Interviewer: The target is 7,8-dihydroneopterin aldolase, with this sequence: MPLISRHVFVEGLKVEAAIGVYDYEHGRTQPLIIDADIRIGLHLIKGLKDTLNYEMVGNLARDLIARGHIKLVETLAEDLAEAVLALPQAEEVRIRISKPEALADAERSGCTVVMRK

The starting antibody Fv, numbered sequentially along each chain, is: VH: EVQLLESGGGLVQPGGSLRLSCAVSGISISRSVMNWVRQAPGKGLEWIGIILPGRLTKYATWAKGRFTISRDNSKNTVYLQMNSLRAEDTAVYYCARMEIIDGTFTGLALWGQGTLVTVSS VL: DIQMTQSPSSVSASVGDRVTITCQSSPSSDYLDVSWYQQKPGKAPKLLIYEASTLYSGVPSRFSGSGSGTDFTLTISSLQPEDFATYYCGGFDTYSLTSTFGGGTKVEIK

Predicted structure:
Amino acid sequence: MPLISRHVFVEGLKVEAAIGVYDYEHGRTQPLIIDADIRIGLHLIKGLKDTLNYEMVGNLARDLIARGHIKLVETLAEDLAEAVLALPQAEEVRIRISKPEALADAERSGCTVVMRK
Amino acid sequence: EVQLLESGGGLVQPGGSLRLSCAVSGISISRSVMNWVRQAPGKGLEWIGIILPGRLTKYATWAKGRFTISRDNSKNTVYLQMNSLRAEDTAVYYCARMEIIDGTFTGLALWGQGTLVTVSS
Amino acid sequence: DIQMTQSPSSVSASVGDRVTITCQSSPSSDYLDVSWYQQKPGKAPKLLIYEASTLYSGVPSRFSGSGSGTDFTLTISSLQPEDFATYYCGGFDTYSLTSTFGGGTKVEIK
């Protein structure tokens, strides 16, 4: 029976970031929630190097955040998607980044980007 | 044919700054994984850092804080900004490109010819 | 950062000899890609082997790589005159996206 697609995913990944355009968002960090779904190649998986380690989503996100204050969540989502797609196994990625503290009457709000090679 | 050409080397005083360029022809750098490597006279290779497609960079621990890698996709060029230079930074500086073949990184498949930086009073 | 300890620092050999160069990584990593490079004086390095044992395009089959875990080997099965050069191992950790080189091995004519 043929394998049609293979996805590696992370849901609910929590990170802290200096992000946002408003004055009260500067000089502090806030929580973000990252959801990622990554379509990877259909080659034979024999070991760890043949797949995409989902820990890389958090690692790449923290590296991008460490560069300094980010104005828009859209920028972080697009940068993260591009970084994930630089990994050899990644063919397509869906990134959602949420700001759970942005709206008092919503659980969270944010941006979803989808990018492919 | 893909070619990498470093430039911007020369003589600089201790404490000074210098920006090196790596001009790429024959392929777009927008999807390229690019590296900087140096080699002091008579010494071995020393990795400086990497830039992925986009803006993500990683550095050797000794290079953090003094060296910054960037790219300008419209000029098909990668840069190495070097600050607070010391005599031990005297080296030939190479840019190099990783390839991806069959879903794996190849190491540093393509190298430029290098540019000499001399840090001397 | 991963350390790559390369040995020997030099080898004196004759044409036709089998030459073996080793690298040891520390700490161990499940994500380490080992590559091997050849460099002649005044020239940029050339990639020979990647992923520990995969021959890069255009590299003669007398070059081979082996190893896993922390111990890696470059072998030249029958040394040719054009093989007198300095050889470097390189480690690329695909998890941290960082690289390191070994100290080099100069292969000299006996």
């Amino acid at each position: 029976m043929p394998l049609i697609s293979r996805h590696v995913f992370v849901e609910g990944l929590k990170v802290e970031a200096a992000i946002g355009v408003y004055d009260y968002e500067h000089g502090r960090t806030q929580p973000l929630i990252i959801d990622a779904d990554i379509r990877i190649g259909l080659h034979l998986i024999k070991g760890l190097k043949d797949t995409l380690n989902y820990e890389m989503v958090g690692n790449l996100a923290r590296d991008l955040i460490a560069r300094g204050h980010i104005k828009l969540v859209e920028t972080l989502a697009e940068d993260l998607a591009e970084a994930v797609l630089a990994l050899p196994q990644a063919e397509e990625v869906r990134i959602r980044i949420s700001k759970p503290e942005a709206l008092a009457d919503a659980e969270r709000s944010g941006c979803t980007v989808v990018m492919r090679k | 044919e893909v070619q990498l050409l470093e430039s911007g080397g020369g003589l600089v005083q201790p404490g000074g700054s210098l920006r090196l360029s790596c001009a790429v022809s024959g392929i777009s750098i927008s999807r390229s994984v690019m590296n900087w490597v140096r080699q002091a006279p008579g010494k071995g290779l020393e990795w400086i850092g990497i830039i992925l497609p986009g803006r993500l960079t990683k550095y050797a621990t000794w290079a953090k804080g003094r060296f910054t890698i960037s790219r300008d996709n419209s000029k098909n060029t990668v840069y190495l900004q070097m600050n607070s230079l010391r005599a031990e930074d005297t080296a030939v500086y190479y840019c190099a490109r990783m390839e991806i073949i069959d879903g794996t990184f190849t190491g540093l498949a393509l190298w430029g010819q290098g540019t000499l930086v001399t840090v001397s009073s | 950062d991963i350390q790559m300890t390369q040995s020997p620092s030099s080898v004196s050999a004759s044409v036709g000899d089998r030459v073996t160069i080793t690298c040891q990584s520390s700490p161990s990593s499940d994500y380490l890609d080992v590559s091997w490079y050849q460099q002649k004086p005044g020239k940029a390095p050339k990639l020979l082997i990647y992923e520990a044992s995969t021959l890069y395009s255009g590299v003669p089959s007398r070059f081979s790589g082996s190893g896993s875990g922390t111990d890696f080997t470059l072998t030249i099965s029958s040394l040719q005159p054009e093989d007198f050069a300095t050889y470097y191992c390189g480690g690329f950790d695909t998890y941290s996206l960082t690289s390191t080189f070994g100290g080099g091995t100069k292969v000299e004519i006996k």

Designer: All structures and binding changes here come from computer predictions of the interface, not from measurements.

Interviewer: The first trial changes VH phenylalanine 105 to tyrosine. What happens?

Designer: It comes out behind in the prediction. In CDR-H3, VH Phe105 rests against the target's Pro88. Tyrosine keeps that contact and adds a hydrogen bond to the backbone of target Ala86. A hydroxyl must shed water to make such a bond, which may cancel the benefit. The starting design remains the parent.

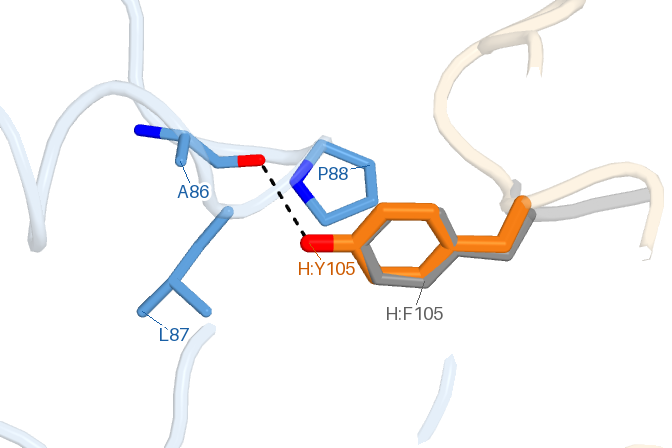
VH phenylalanine 105 to tyrosine beside target Ala86, Leu87 and Pro88, with the old side chain gray, the new one orange and target residues blue. Only one of the repeated predictions is pictured each time, with dashes for its possible hydrogen bonds; a bond that most other predictions lack is treated as absent in the text.

Interviewer: What about VH glycine 54 to histidine together with VH glycine 103 to isoleucine?

Designer: The pair is predicted to weaken binding. In CDR-H2, histidine leans on target Glu82, which glycine only grazes. In CDR-H3, isoleucine reaches target His43 and Asp50, but the backbone hydrogen bond to target Gln89 disappears. VH Arg55 also loses its salt bridge with target Asp79. The lost polar contacts may outweigh the new packing, though I can't separate the two changes.

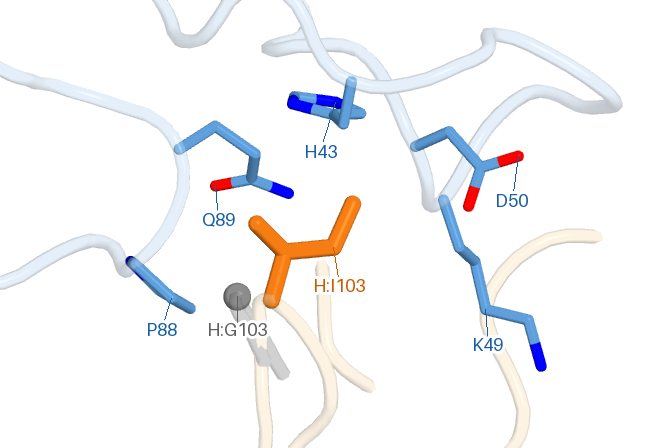
VH glycine 103 to isoleucine, with target His43, Lys49, Asp50, Pro88 and Gln89.

Interviewer: And VH phenylalanine 105 to valine?

Designer: Predicted affinity is far lower, and the complex cannot be placed reliably. Valine is hydrophobic too, but short and branched. I infer that covering target Pro88 takes the reach and flat face of an aromatic ring.

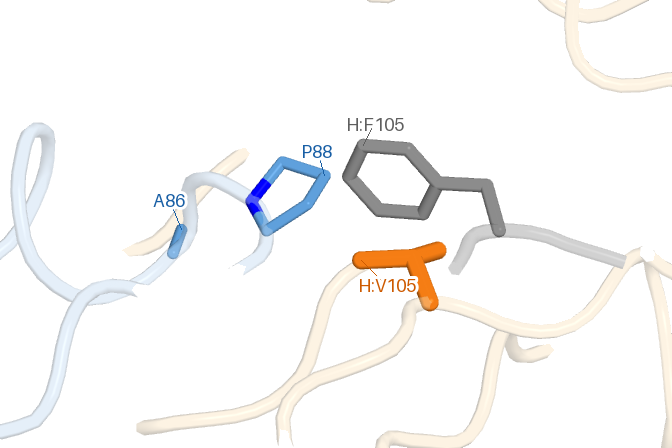
VH phenylalanine 105 to valine near target Ala86 and Pro88.

Interviewer: On the other chain, how do VL leucine 32 to alanine and VL tyrosine 95 to asparagine fare together?

Designer: They rank far lower. Alanine preserves the CDR-L1 backbone hydrogen bond to target Lys49. In CDR-L3, VL Tyr95 lies against target Glu55 and Met56 and hydrogen bonds to Glu55 and Asn59. Asparagine still touches Met56, but trades both bonds for one to target Asn53. That makes the tyrosine's loss the likelier cause, although the pair doesn't isolate it.

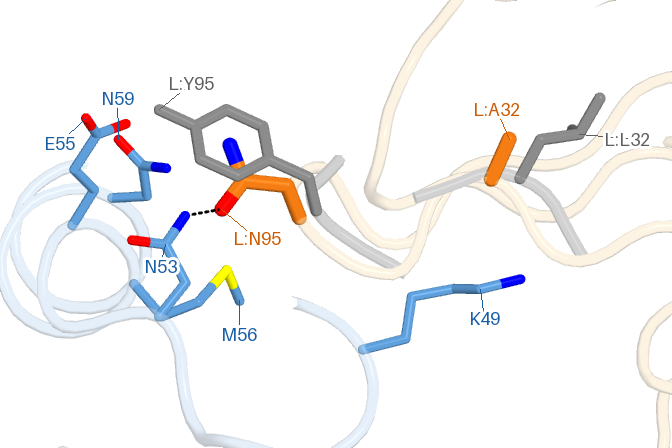
VL tyrosine 95 to asparagine and leucine 32 to alanine, with target Lys49, Asn53, Glu55, Met56 and Asn59.

Interviewer: What does VH leucine 56 to valine do?

Designer: It is predicted to improve binding, and this design becomes the parent. The CDR-H2 leucine sits against the target's helical Leu60 and Leu64. Valine keeps both and also contacts target Ala83. The more compact side chain probably settles better into this hydrophobic patch.

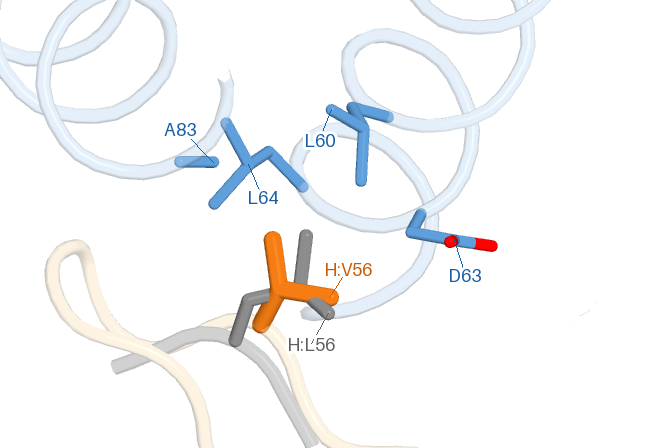
VH leucine 56 to valine among target Leu60, Asp63, Leu64 and Ala83.

Interviewer: With VH Val56 in place, what about VH serine 30 to arginine?

Designer: Predicted affinity is about the same, so the parent stays. The CDR-H1 serine has no consistent contact with the target, whereas arginine forms a salt bridge with target Glu82. The cost of desolvating the charges and restraining a flexible side chain may offset the attraction.

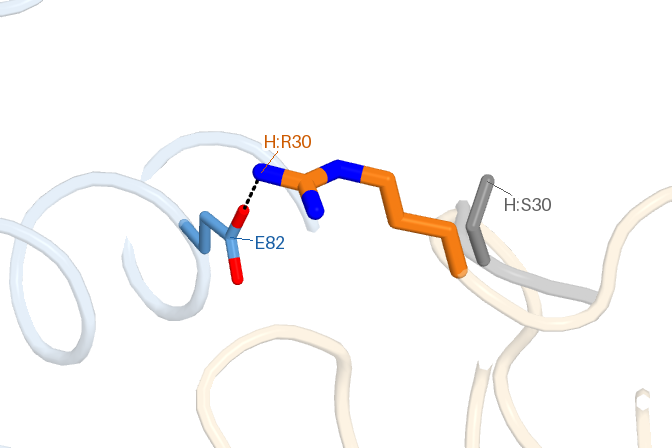
VH serine 30 to arginine and target Glu82.

Interviewer: And VL aspartate 33 to serine?

Designer: It ranks level with the parent and isn't carried forward. The aspartate's salt bridge with target Lys49 gives way to a faint contact from serine. However, VL Glu51 now pairs with that lysine, plausibly compensating, and VH Val56 gains contact with target Asp63.

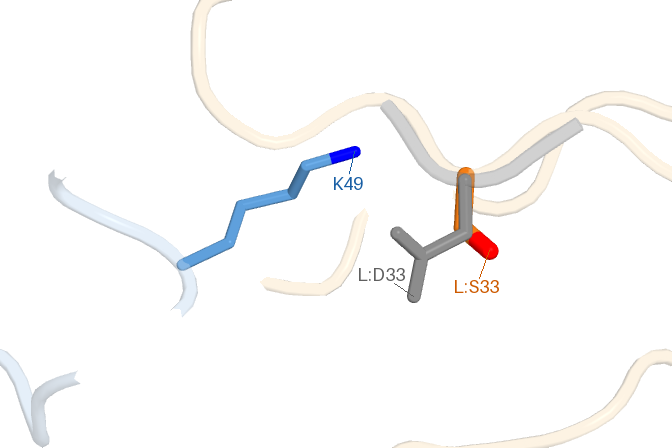
VL aspartate 33 to serine beside target Lys49.

Interviewer: How does VH glycine 54 to valine fare?

Designer: This one is predicted to impair binding. Where glycine just brushes target Glu82, valine contacts target Leu64, Asp79, Glu82 and Ala83, with a backbone hydrogen bond to Arg67. But neighboring VH Arg55 loses its packing against target Arg67 and its bridge to Asp79, and VL Glu51 comes near the like-charged target Asp50. Filling this space seems to disturb the surrounding fit.

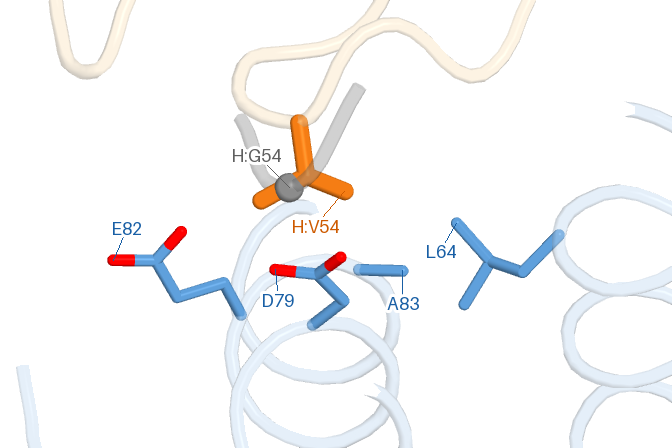
VH glycine 54 to valine, with target Leu64, Asp79, Glu82 and Ala83.

Interviewer: Next is VL aspartate 30 to alanine with VL tyrosine 95 to tryptophan.

Designer: That pair comes out far behind in the prediction. The aspartate rests on target Leu48, which alanine hardly reaches. Tryptophan covers target Asn53, Glu55, Met56 and Asn59, but makes neither of tyrosine's hydrogen bonds. As with asparagine, losing those bonds may matter, though again another change shares the result.

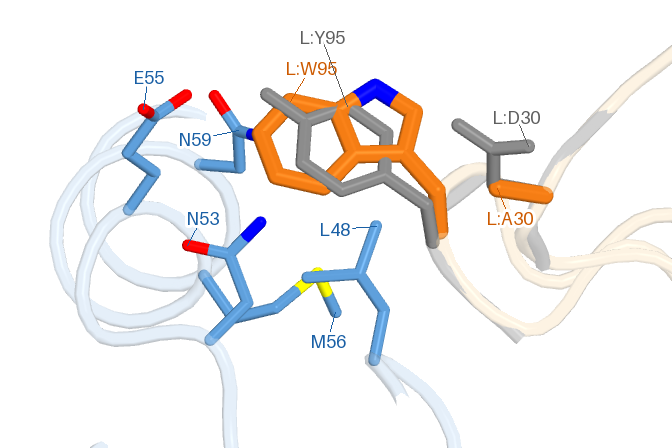
VL tyrosine 95 to tryptophan and aspartate 30 to alanine, with target Leu48, Asn53, Glu55, Met56 and Asn59.

Interviewer: What about VH arginine 31 to aspartate with VH glycine 54 to lysine?

Designer: They are predicted to weaken binding greatly, and no dependable binding arrangement emerges. In the parent, VH Arg31 only skims target Arg116 and Lys117, and VH Gly54 skims Glu82. Both new charges look complementary on paper. Lysine may be too large for the glycine's place, but there are no trustworthy contacts to check.

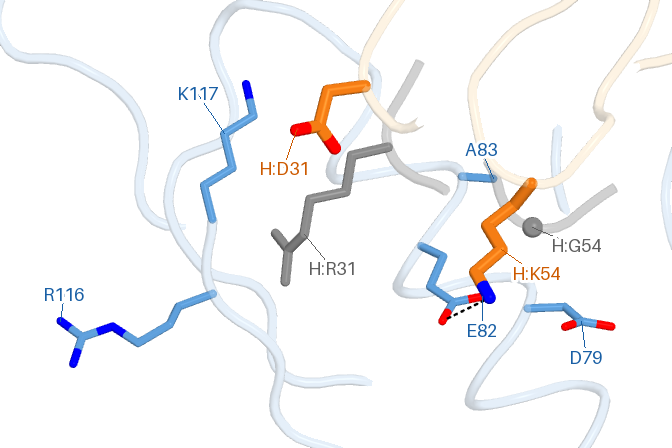
VH glycine 54 to lysine and arginine 31 to aspartate, with target Asp79, Glu82, Ala83, Arg116 and Lys117.

Interviewer: And VH glycine 54 to threonine with VH phenylalanine 105 to tyrosine?

Designer: Predicted affinity is much lower, and the Fv's placement is uncertain. The parent residues lie by target Glu82 and Pro88, respectively. Tyrosine alone already ranks lower on the starting design, and threonine is branched like the valine tried at VH 54, so both could contribute.

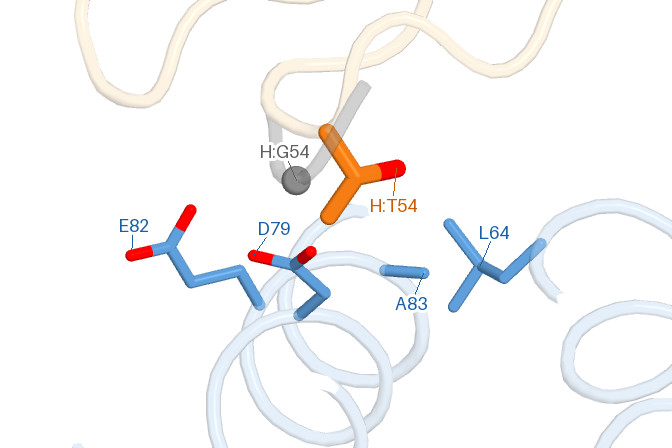
VH glycine 54 to threonine near target Leu64, Asp79, Glu82 and Ala83.

Interviewer: In CDR-L1, what follows from VL tyrosine 31 to leucine and VL aspartate 33 to proline?

Designer: The design ranks much lower. Leucine keeps tyrosine's contact with target Leu48 but cannot hydrogen bond to Asn53. Proline gives up the bridge to target Lys49, which VL Glu51 takes over. The losses spread: VL Asp30 leaves target Leu48, VL Leu32 loses its backbone bond to Lys49, and VL Tyr95 leaves Met56. Proline's rigid backbone may reshape the loop, though leucine could share the blame.

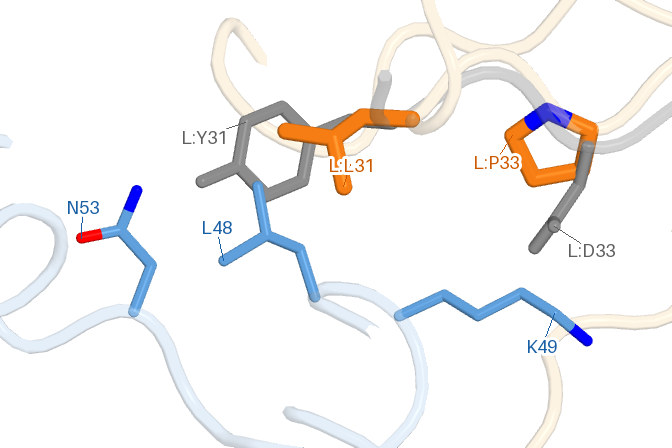
VL tyrosine 31 to leucine and aspartate 33 to proline, with target Leu48, Lys49 and Asn53.

Interviewer: How about VH leucine 52 to glutamate?

Designer: It is predicted to impair binding severely, leaving no well-defined complex. This CDR-H2 leucine sits against target Ala86. Glutamate would bring a charge to a nonpolar surface, which is probably costly.

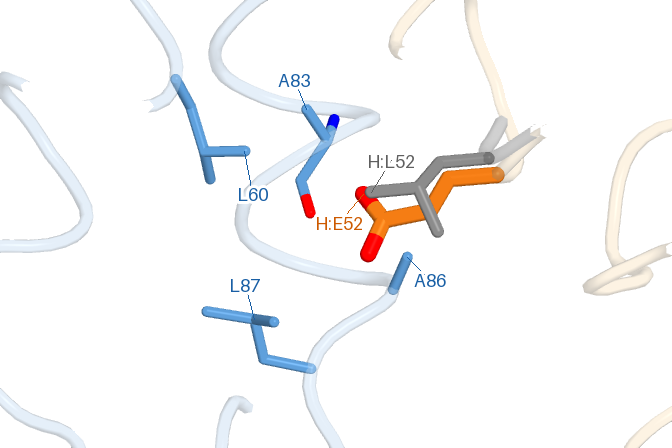
VH leucine 52 to glutamate, laid onto the parent's pose, with target Leu60, Ala83, Ala86 and Leu87.

Interviewer: And VH lysine 58 to asparagine with VH phenylalanine 105 to tyrosine?

Designer: They fall far behind in the prediction, with no reliable docking. In the parent, VH Lys58 lies against target Asp63 and forms a salt bridge with it. Asparagine is shorter and neutral, so it cannot replace that bridge. That may explain the drop, but the tyrosine by target Pro88 could contribute too.

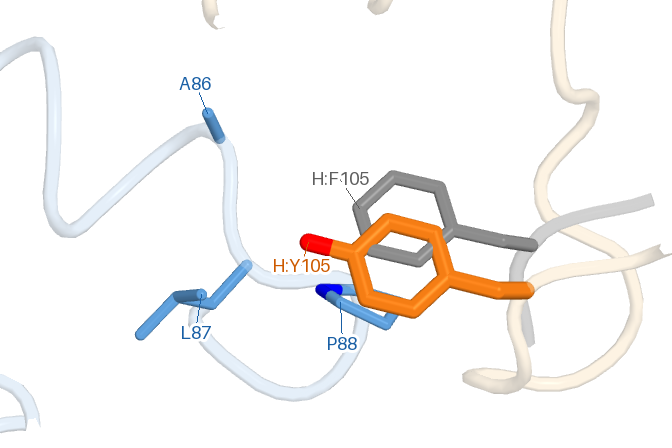
VH phenylalanine 105 to tyrosine, with target Ala86, Leu87 and Pro88.

Interviewer: What about VH arginine 31 to aspartate with VH leucine 52 to phenylalanine?

Designer: Predicted affinity drops sharply, and the binding geometry is unresolved. Phenylalanine stays nonpolar but may be too bulky where leucine meets target Ala86. However, both designs carrying VH Asp31 rank far lower, so I can't clear that change, despite arginine's slight contact with target Arg116 and Lys117.

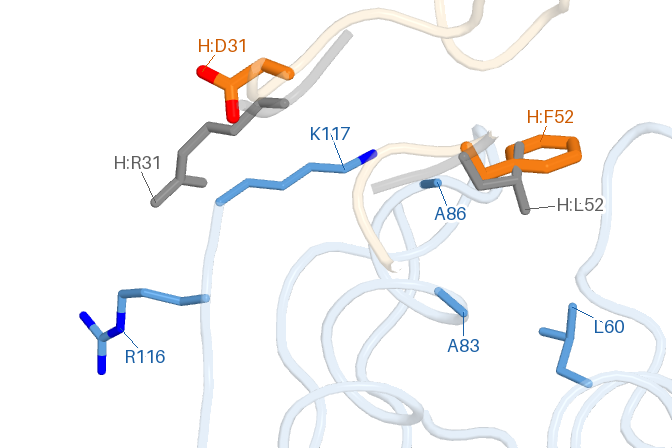
VH leucine 52 to phenylalanine and arginine 31 to aspartate, with target Leu60, Ala83, Ala86, Arg116 and Lys117.

Interviewer: How do VH glycine 103 to tyrosine and VH threonine 104 to valine fare together?

Designer: They are predicted to strengthen binding, and both join VH Val56 in the new parent. Glycine's backbone bond to target Gln89 goes, but tyrosine lies across target Gly41, His43 and Gln89 and hydrogen bonds to Glu91. Valine, like threonine, only grazes target Pro88.

Elsewhere, VH Pro53 gains contact with target Glu82 and a backbone-to-backbone hydrogen bond with Ala83, and the VH Gly54 backbone bonds to Glu82. VL Asp33 loses its bridge to target Lys49. The tyrosine's ring and hydroxyl offer a plausible explanation, but neither change appears alone.

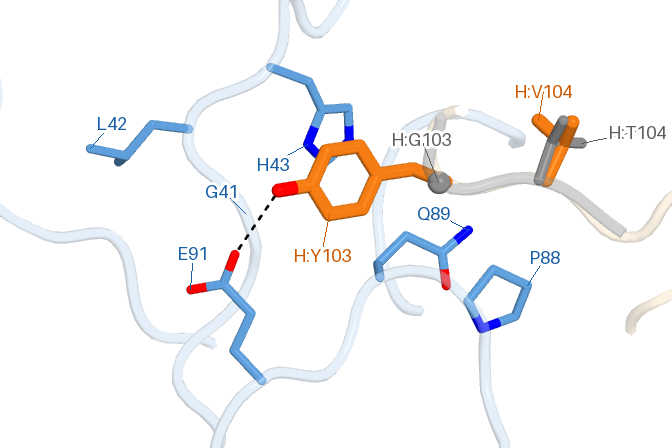
VH glycine 103 to tyrosine and threonine 104 to valine, with target Gly41, Leu42, His43, Pro88, Gln89 and Glu91.

Interviewer: On this parent, what does VH phenylalanine 105 to tyrosine do?

Designer: Predicted binding is essentially unchanged, so phenylalanine stays. Tyrosine again keeps target Pro88 and bonds to the Ala86 backbone. VL Asp33 regains its bridge to target Lys49, while VH Pro53 loses its bond with Ala83. The same change ranks lower on the starting design, so its effect seems to depend on its surroundings.

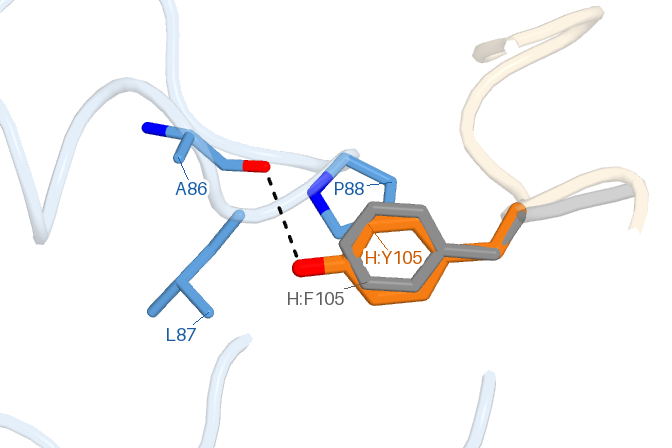
VH phenylalanine 105 to tyrosine alongside target Ala86, Leu87 and Pro88.

Interviewer: Which design is best overall?

Designer: The one with VH Val56, Tyr103 and Val104. It ranks far higher than the start, and its interface is predicted with confidence. Its sequence is: VH: EVQLLESGGGLVQPGGSLRLSCAVSGISISRSVMNWVRQAPGKGLEWIGIILPGRVTKYATWAKGRFTISRDNSKNTVYLQMNSLRAEDTAVYYCARMEIIDYVFTGLALWGQGTLVTVSS VL: DIQMTQSPSSVSASVGDRVTITCQSSPSSDYLDVSWYQQKPGKAPKLLIYEASTLYSGVPSRFSGSGSGTDFTLTISSLQPEDFATYYCGGFDTYSLTSTFGGGTKVEIK

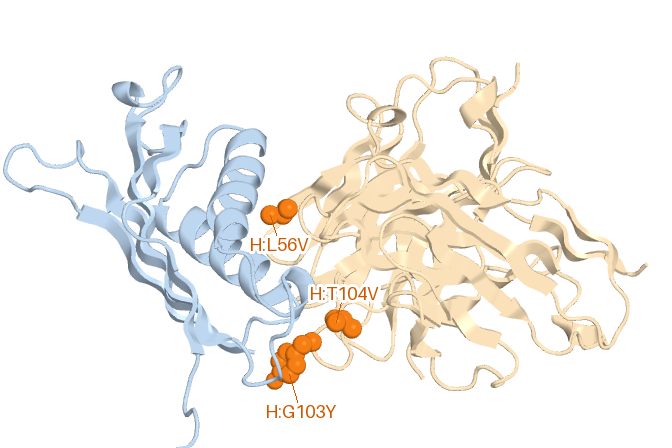
The whole final complex, with the target pale blue, the binder pale orange and side chains that differ from the start as orange spheres.

Interviewer: What does this target want from a binder?

Designer: The predictions favor closely fitted nonpolar residues in CDR-H2: valine at VH 56 against target Leu60 and Leu64, and leucine at VH 52 against Ala86. Between them they favor glycine at VH 54, since every design replacing it ranks lower. In CDR-H3 they favor an aromatic ring at VH 105 on target Pro88, and tyrosine at VH 103, paired with VH Val104, reaching toward target Glu91.

With less certainty, because the evidence comes from paired changes, they favor keeping VH Lys58 opposite target Asp63, VL Tyr31 bonded to target Asn53, and VL Tyr95 bonded to target Glu55 and Asn59.

They argue against a negative charge at VH 52, a small side chain at VH 105 and, tentatively, proline at VL 33. An extra salt bridge or hydrogen bond is not enough by itself: the predictions favor new contacts that suit the surrounding fit.